A tryptophan sits in a loop of the target, glutathione peroxidase, offering a binder both a broad aromatic face and a ring NH that can donate a hydrogen bond.

Target sequence: MHARWLTLPLLALAAATSSWAADCPALLQGSLPELRGKEQIDLCQRFAGKPLVVINTASYCGFASQFEGLEETYKDYRKQGLEMLGVPSNDFKQEDADSEKTAKVCYANYGVTFTMTKTQAVRGKDAIPMFVELARQSSAPKWNFYKYVVDRKGKVIGNFSSLTKPDDPAFRAAIDKAIASQP

The starting design is a minibinder of 65 residues: NDENLTESDRREMKLHAEIDKVQQVLNRLERKRRRAKRGTGSISQAELRMIEILEQILEEMKKLE

Predicted structure:
């Protein structure tokens, strides 16, 4: 009687399936409505583990031409895995109540291809959880077109005001650092 | 939370709001200049000089941040 013990441990399959769920940072909890259509953006599913730029925007802001430079920066970095999220807000009283007009500015006038949400509160007591967390890690936006560079672990590594243009070397250096970060 | 704004925060927000107003005037004049170059509008010499002045004003205001 020869008992052949072919015990191959099947432990490798269990390890491959659990790592992605453990890495959802606090600023990516929940969902936001996409600017165009009826879709909800699951923030964790869309952005977890990726280098991310978050921008609070407004259609009628004097800085609205920054949409063009933000799109150029997005196109320069998207093949390296950069994600970009524009969050329109009327907190500084320069956004339209009608989301179709916001979409016309972003998509038709400026040709934005990165993800945009419907209008949200981004500061004060009504700020969405994402912006509460961005403020906790750095500071709340003080005007439109604040730019938050977020690494793959959900850590804010750069906070840039309205006065920082999208082609600014410090802004791009923060993006390079976010891309190089570990998930 | 807006109710916890520091005086420095309020000053910075006011500065950005004022820069924004000047930038909007400049944007309108620049759009007018572009239409004139295309032949679909006109721009005066006074308006061209205003563009230069507003650019100088913006440059000085940005130093206050």
């Amino acid at each position: 009687m020869h008992a052949r013990w072919l015990t191959l441990p099947l432990l490798a399959l269990a390890a491959a399936t659990s790592s992605w769920a453990a890495d959802c940072p606090a600023l990516l909890q929940g969902s936001l409505p996409e600017l165009r259509g009826k879709e909800q953006i699951d923030l964790c599913q869309r952005f977890a583990g990726k280098p991310l730029v978050v921008i609070n925007t407004a259609s009628y802001c004097g800085f609205a031409s920054q949409f063009e430079g933000l799109e150029e920066t997005y196109k320069d970095y998207r093949k390296q895995g950069l994600e970009m999220l524009g969050v329109p807000s009327n907190d500084f009283k320069q956004e339209d109540a009608d989301s179709e007009k916001t979409a016309k500015v972003c998509y038709a006038n400026y040709g934005v291809t990165f993800t945009m949400t419907k209008t949200q509160a981004v500061r004060g007591k009504d700020a969405i959880p994402m912006f509460v967390e961005l403020a906790r890690q750095s500071s709340a936006p003080k005007w439109n077109f604040y730019k938050y560079v977020v690494d793959r672990k959900g850590k804010v590594i750069g906070n840039f005001s309205s006065l920082t243009k999208p082609d600014d070397p410090a802004f791009r250096a923060a993006i390079d650092k976010a891309i190089a970060s570990q998930p | 939370n807006d109710e916890n704004l520091t005086e420095s925060d309020r000053r910075e927000m006011k500065l950005h709001a004022e820069i924004d107003k000047v930038q909007q005037v400049l944007n309108r004049l620049e759009r007018k200049r572009r239409r004139a170059k295309r032949g679909t509008g006109s721009i005066s010499q006074a308006e061209l000089r205003m563009i230069e002045i507003l650019e100088q004003i913006l440059e000085e205001m940005k130093k206050l941040e």

All structures and binding effects described here are inferred by computation, not observed in experiments. The binder's first helix runs past Lys142, Trp143 and Gly62 of the target, while the end of its second helix meets target Leu163. Each trial mutates the working design, the best variant so far, and is compared with it.

The first trial is E12I, in the first helix, where binder Glu12 rests against target Lys142. The complex bearing E12I is predicted to be tighter than the starting complex, and this variant becomes the working design. Ile12 keeps the contact, and binder Asp9 gains a salt bridge to the same lysine. A lysine has a hydrocarbon stem and a charged tip, so isoleucine may suit the stem while leaving the tip to the aspartate.

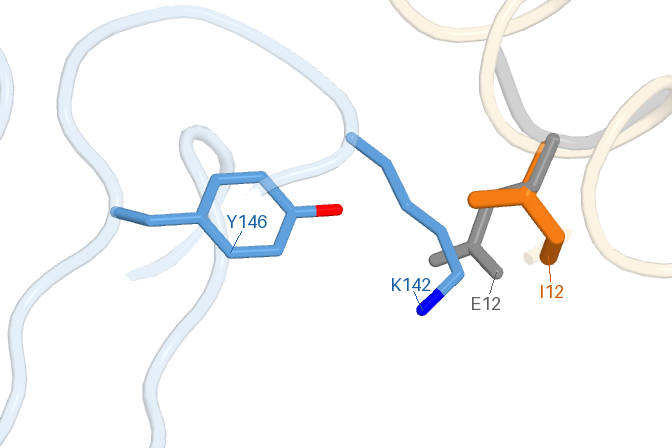
E12I is shown with the old side chain in gray, the new one in orange, and target Lys142 and Tyr146 in blue. Dashes in these pictures mark polar contacts in a single prediction; the text counts only contacts that most of the models share.

D20L replaces binder Asp20, a first-helix residue that lies against target Trp143 and hydrogen-bonds to Trp143, Gln94 and the backbone of Gly62. When D20L is applied, binding is expected to weaken greatly, so Asp20 stays. The variant cannot be placed reliably on the target. Leucine branches much as aspartate does, but its side chain cannot accept hydrogen bonds, which probably explains the loss.

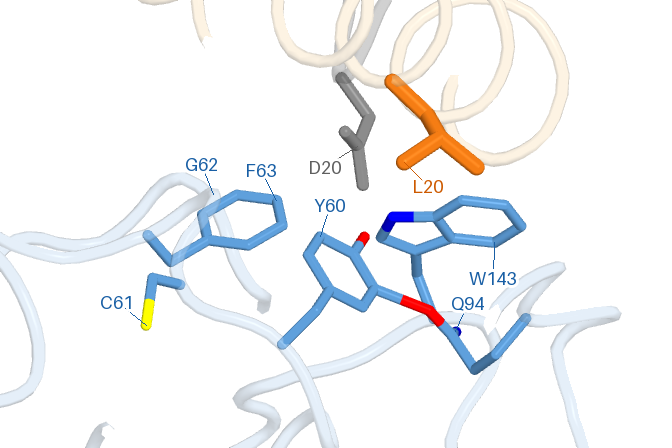
D20L is shown among target residues including Gly62, Gln94 and Trp143.

One turn along, Q23M changes binder Gln23, which touches target Gly62. The predicted effect on affinity is about neutral, and the mutation is not kept. Met23 reaches target Phe63 as well as Gly62, and binder Asp20 picks up target Cys61, but these added contacts bring no evident benefit.

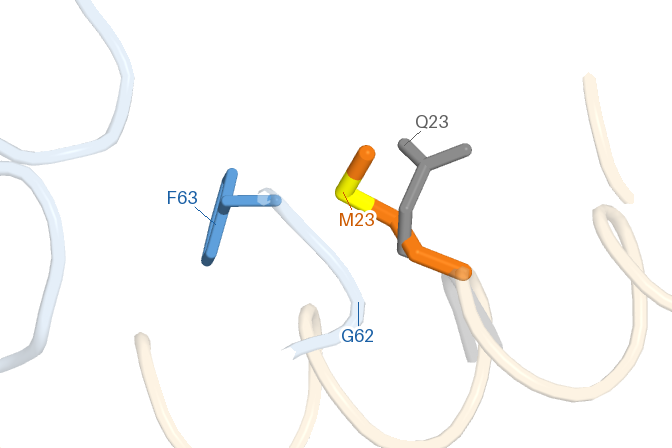
Q23M appears beside target Gly62 and Phe63.

E3W alters the binder's N-terminal loop, where Glu3 has no lasting contact with the target. If E3W is engineered in, the target is expected to find an essentially unchanged partner, and Glu3 remains. Trp3 makes no stable contact either, so its large ring probably has little chance to contribute.

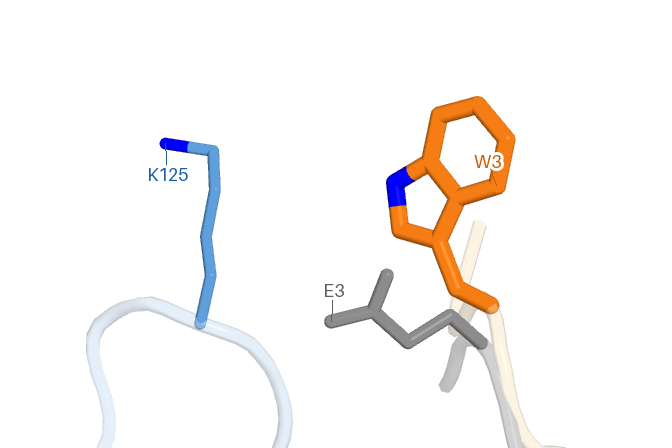
E3W is drawn with target Lys125.

H16N concerns binder His16, in the first helix, which nestles against target Trp143, Tyr146 and Leu163 and hydrogen-bonds to the tyrosine. The modelled complex is far looser than with the working design, which keeps His16. Asn16 touches only Trp143, and binder Ile19 loses contact with target Phe63. A small polar amide seems a poor match for this largely nonpolar patch.

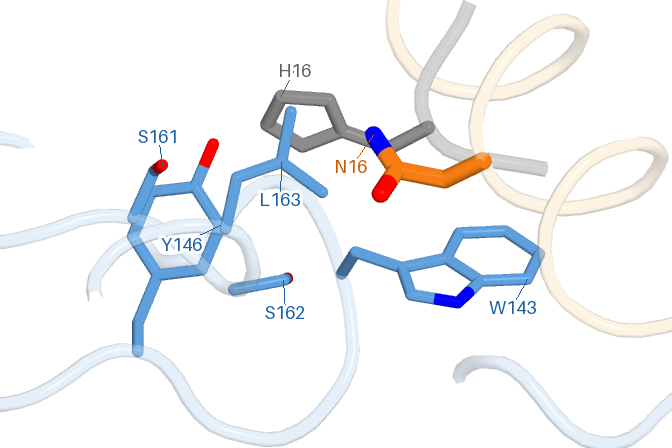
H16N is shown with target residues including Trp143, Tyr146 and Leu163.

Near the start of the first helix, D9Y replaces binder Asp9, which leans on target Lys142 and forms a salt bridge with it. With D9Y applied, predicted binding weakens sharply, and the mutation is set aside. No dependable bound arrangement emerges. Loss of the charge pair is a plausible cause, though the bulk of tyrosine could also interfere.

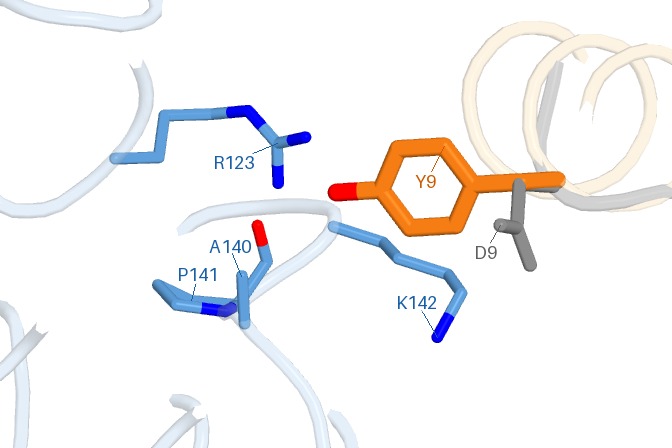
The D9Y variant is laid onto the earlier design's pose, with target Arg123, Ala140, Pro141 and Lys142.

K62L lies in the second helix, where binder Lys62 contacts target Leu163. The mutation is computed to reduce affinity and is not carried forward. Leu62 still meets Leu163, while the distant binder Asn1 loses its contact with target Gly124. The local packing does not explain the result; the lysine's charge or reach may matter.

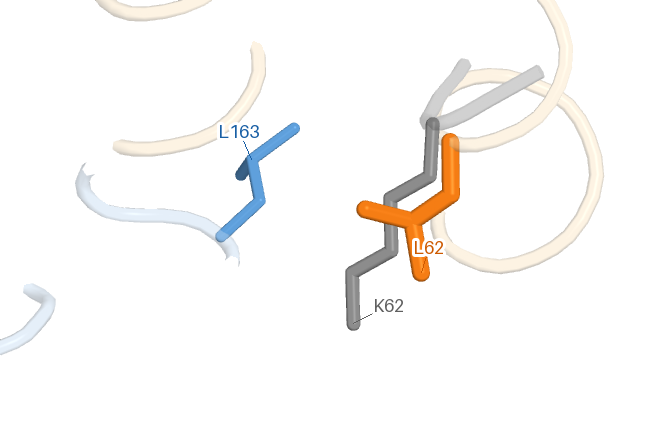
K62L appears next to target Leu163.

D2Q changes binder Asp2, a loop residue that forms a salt bridge with target Arg123. Given D2Q, the target is predicted to hold the binder about as tightly as before, and the working design stands. Gln2 has no persistent partner, and binder Asn1 leaves target Gly124. A salt bridge so near the chain end may be too mobile and solvated to contribute much.

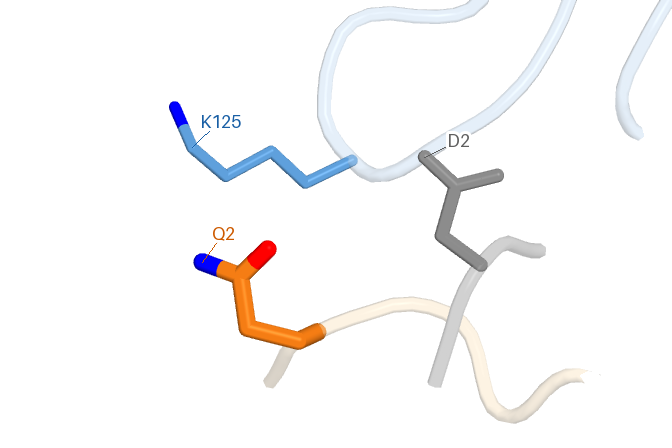
D2Q is shown with target Lys125, the old binder laid onto the new pose.

D20N puts an amide in place of the binder carboxylate that hydrogen-bonds to target Gly62, Gln94 and Trp143. The resulting complex is predicted to be much looser, so Asp20 is retained. Asn20 keeps the Gly62 backbone bond and still lies against Trp143, but the hydrogen bonds to Gln94 and Trp143 disappear. A new bond from binder Gln24 to the backbone of target Tyr60 does not compensate. Since the shape hardly changes, the site appears to need aspartate's charge or its paired acceptor oxygens.

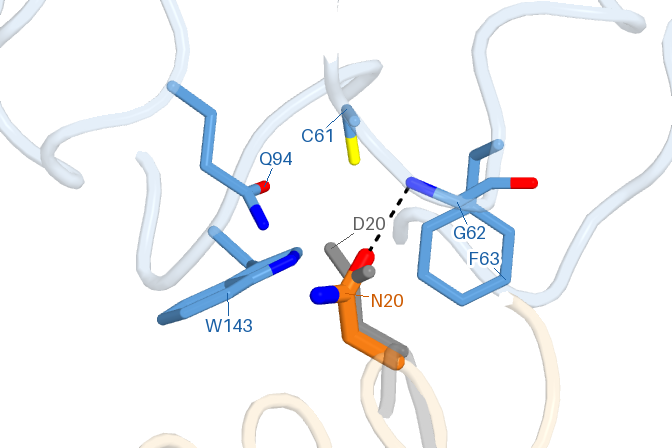
D20N is drawn with target Cys61, Gly62, Phe63, Gln94 and Trp143.

L5P introduces proline at binder Leu5, a loop residue that only grazes target Arg123. When L5P is applied, binding is expected to persist much as it is, and the mutation is not adopted. Pro5 is similarly peripheral. Binder Glu3 gains a contact with target Lys125 as binder Asn1 loses target Gly124, suggesting a loop that rearranges at little cost.

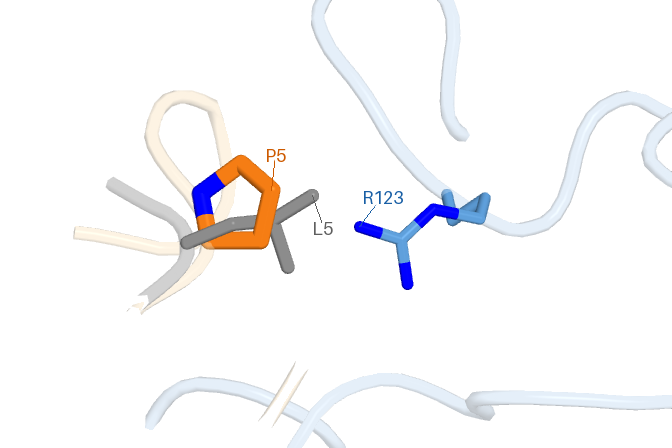
L5P is shown near target Arg123.

N27T alters binder Asn27, farther along the first helix, which hydrogen-bonds to the backbone of target Gly62. The prediction classes N27T as affinity-reducing, and Asn27 stays. Thr27 makes no sustained contact. Threonine can form hydrogen bonds too, but its hydroxyl sits closer to the helix and probably cannot span the gap.

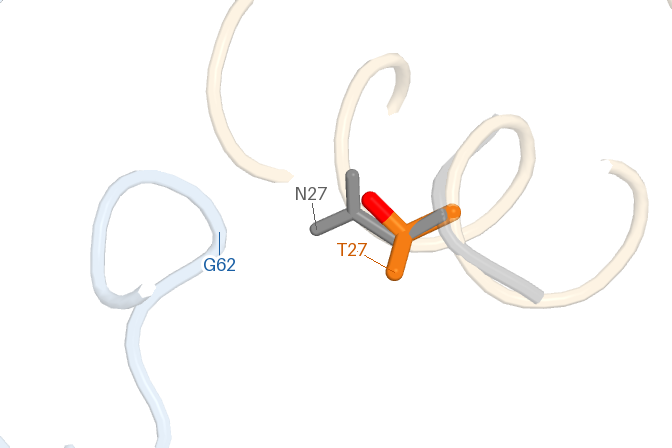
N27T is drawn with target Gly62.

H16V substitutes valine for the binder histidine that contacts target Trp143, Tyr146 and Leu163. With H16V built in, the binder is expected to be about as tight a partner as before, and the working design keeps His16. Val16 sits against target Phe63 and Trp143, without the hydrogen bond to Tyr146. Taken with H16N, this suggests that the bond is dispensable provided the side chain supplies suitable nonpolar packing.

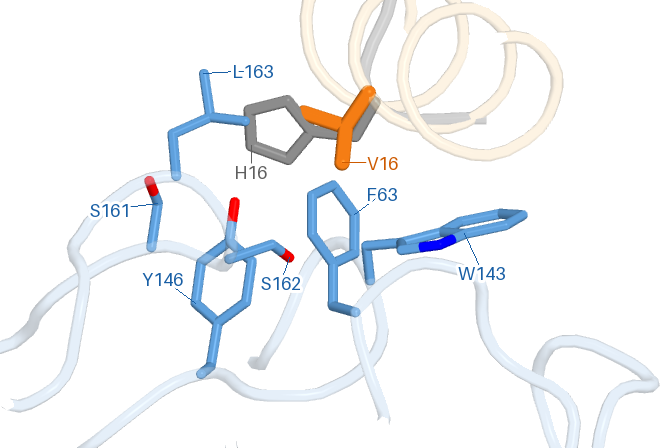
H16V appears among target residues including Phe63, Trp143, Tyr146 and Leu163.

D20V places valine at binder Asp20, the hydrogen-bond partner of target Gly62, Gln94 and Trp143. The complex bearing D20V is computed to be far looser, and the mutation is discarded. The variant has no well-defined position on the target. Like leucine and asparagine, valine lacks the carboxylate that these polar groups seem to require.

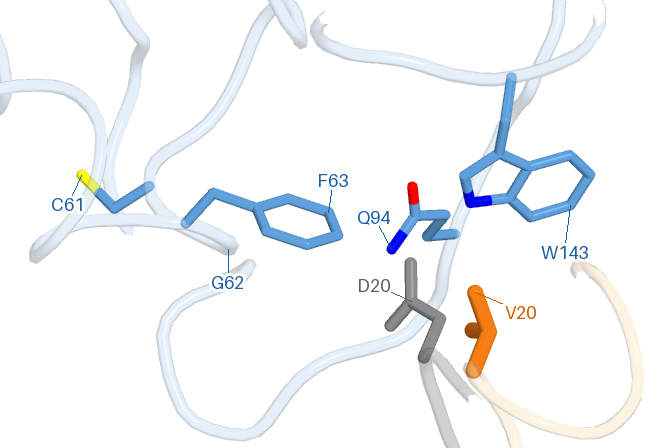
D20V is shown with target Cys61, Gly62, Phe63, Gln94 and Trp143.

L5K brings a positive charge to binder Leu5, at the fringe of target Arg123. Under L5K, predicted binding holds roughly steady, and Leu5 remains. Lys5 finds no regular partner, and binder Asn1 and Asp2 lose their respective contacts with target Gly124 and Arg123. These loop interactions again appear expendable.

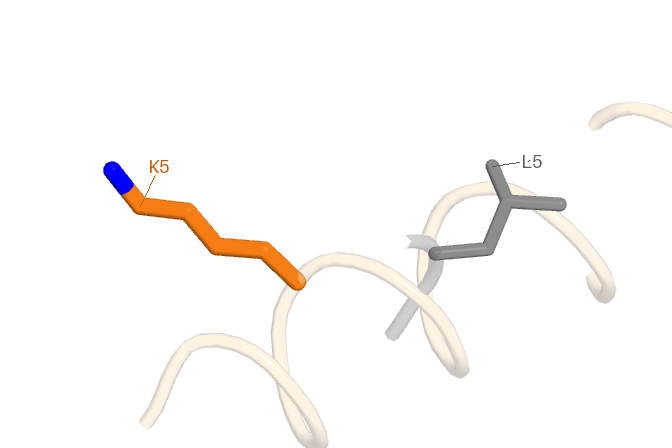
L5K is shown with the old binder laid onto the new pose and no target residue close enough to draw.

I19G removes the side chain of binder Ile19, which projects from the first helix onto target Phe63 and Leu163. The mutation is predicted to be strongly affinity-enhancing, and it joins E12I in the working design. Gly19 scarcely reaches either residue, but contacts form elsewhere: binder Gln23 meets target Phe63, binder Asn27 hydrogen-bonds to target Ser65, and binder Lys62 touches target Thr164. Binder Asn1 parts from target Gly124. Glycine usually destabilizes a helix, but here the loss of bulk may let the binder settle closer and engage these other side chains.

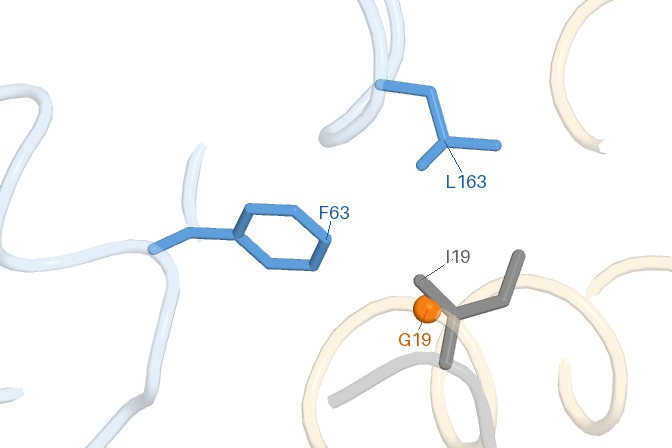
I19G is drawn with target Phe63 and Leu163.

D2Y changes binder Asp2, which now only brushes target Arg123 and Gly124. If D2Y is introduced, the target is expected to find a partner of similar affinity, so the mutation is left out. Tyr2 forms no lasting contact, and its ring presumably stays in solvent.

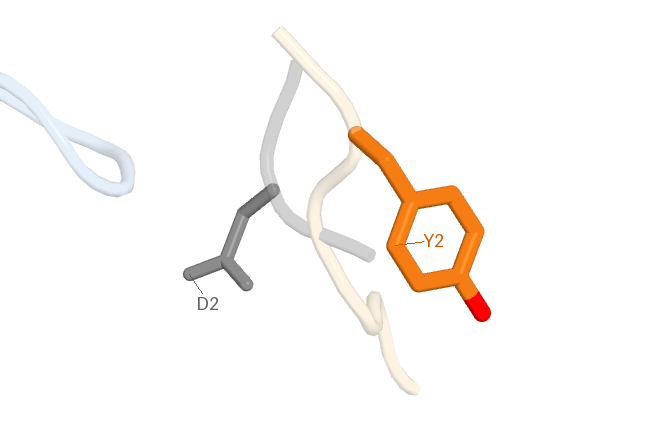
D2Y is shown with the old binder laid onto the new pose and no target residue within drawing range.

D2T puts threonine in place of the same binder aspartate, on the edge of target Arg123 and Gly124. The modelled complex is about as tight as with the working design, which is unchanged. Thr2 does not engage the target steadily, while binder Glu3 forms a salt bridge with target Arg123 and touches Gly124. Gaining contacts in this loop seems to matter as little as losing them.

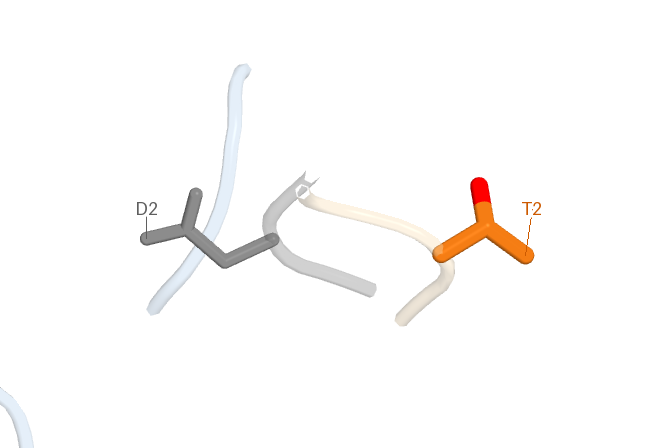
D2T is shown with the old binder laid onto the new pose and no target residue near enough to include.

A17T enlarges binder Ala17, which faces target Trp143 from the first helix. When A17T is applied, binding is predicted to stay about the same, and Ala17 is kept. Thr17 preserves the tryptophan contact, and binder Leu15 gains one with target Leu163. There appears to be room for a slightly larger side chain, but no reward for it.

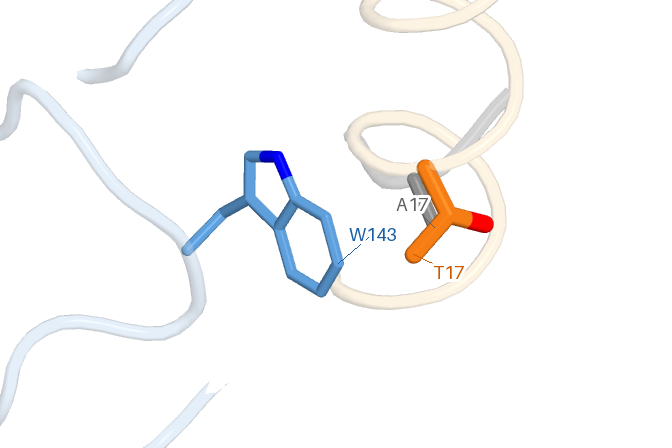
A17T appears beside target Trp143.

The best design of the series is E12I+I19G, which has a confidently modelled interface and is predicted to bind far better than the starting design.

Final sequence: NDENLTESDRRIMKLHAEGDKVQQVLNRLERKRRRAKRGTGSISQAELRMIEILEQILEEMKKLE

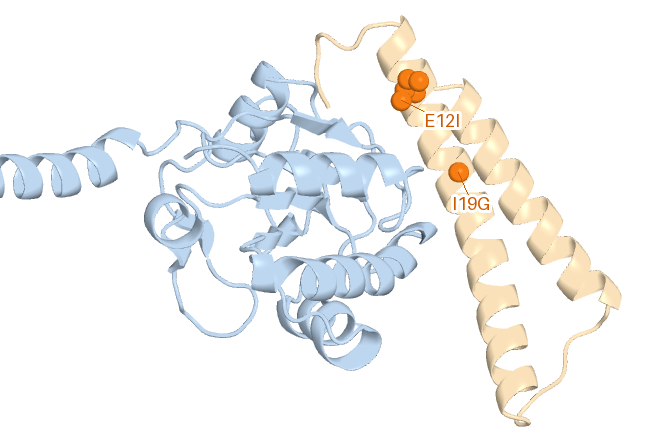
The whole final complex shows the target in pale blue and the binder in pale orange, with side chains that differ from the start as orange spheres.

The predictions favor a binder whose first helix presents aspartate at position 20 to target Gln94, Trp143 and the Gly62 backbone. Both hydrophobic replacements and the similar but neutral asparagine carry large predicted penalties. Binder position 16 accepts histidine or valine against Trp143, whereas asparagine is strongly disfavored. At position 19, glycine is much preferred to isoleucine, probably because it leaves room for target Phe63 and Leu163.

Around this core, the predictions favor aspartate over tyrosine at binder position 9 and isoleucine over glutamate at 12, giving target Lys142 a charged partner and a nonpolar one. Asparagine at binder position 27 reaches target Gly62 and Ser65, and shortening it to threonine is best avoided. Lysine is preferred to leucine at binder position 62, where in the final model it lies against target Leu163 and Thr164 and forms a salt bridge with Asp168. Binder positions 17 and 23 tolerate the substitutions tried, as do loop positions 2, 3 and 5, but none of those changes improves predicted binding.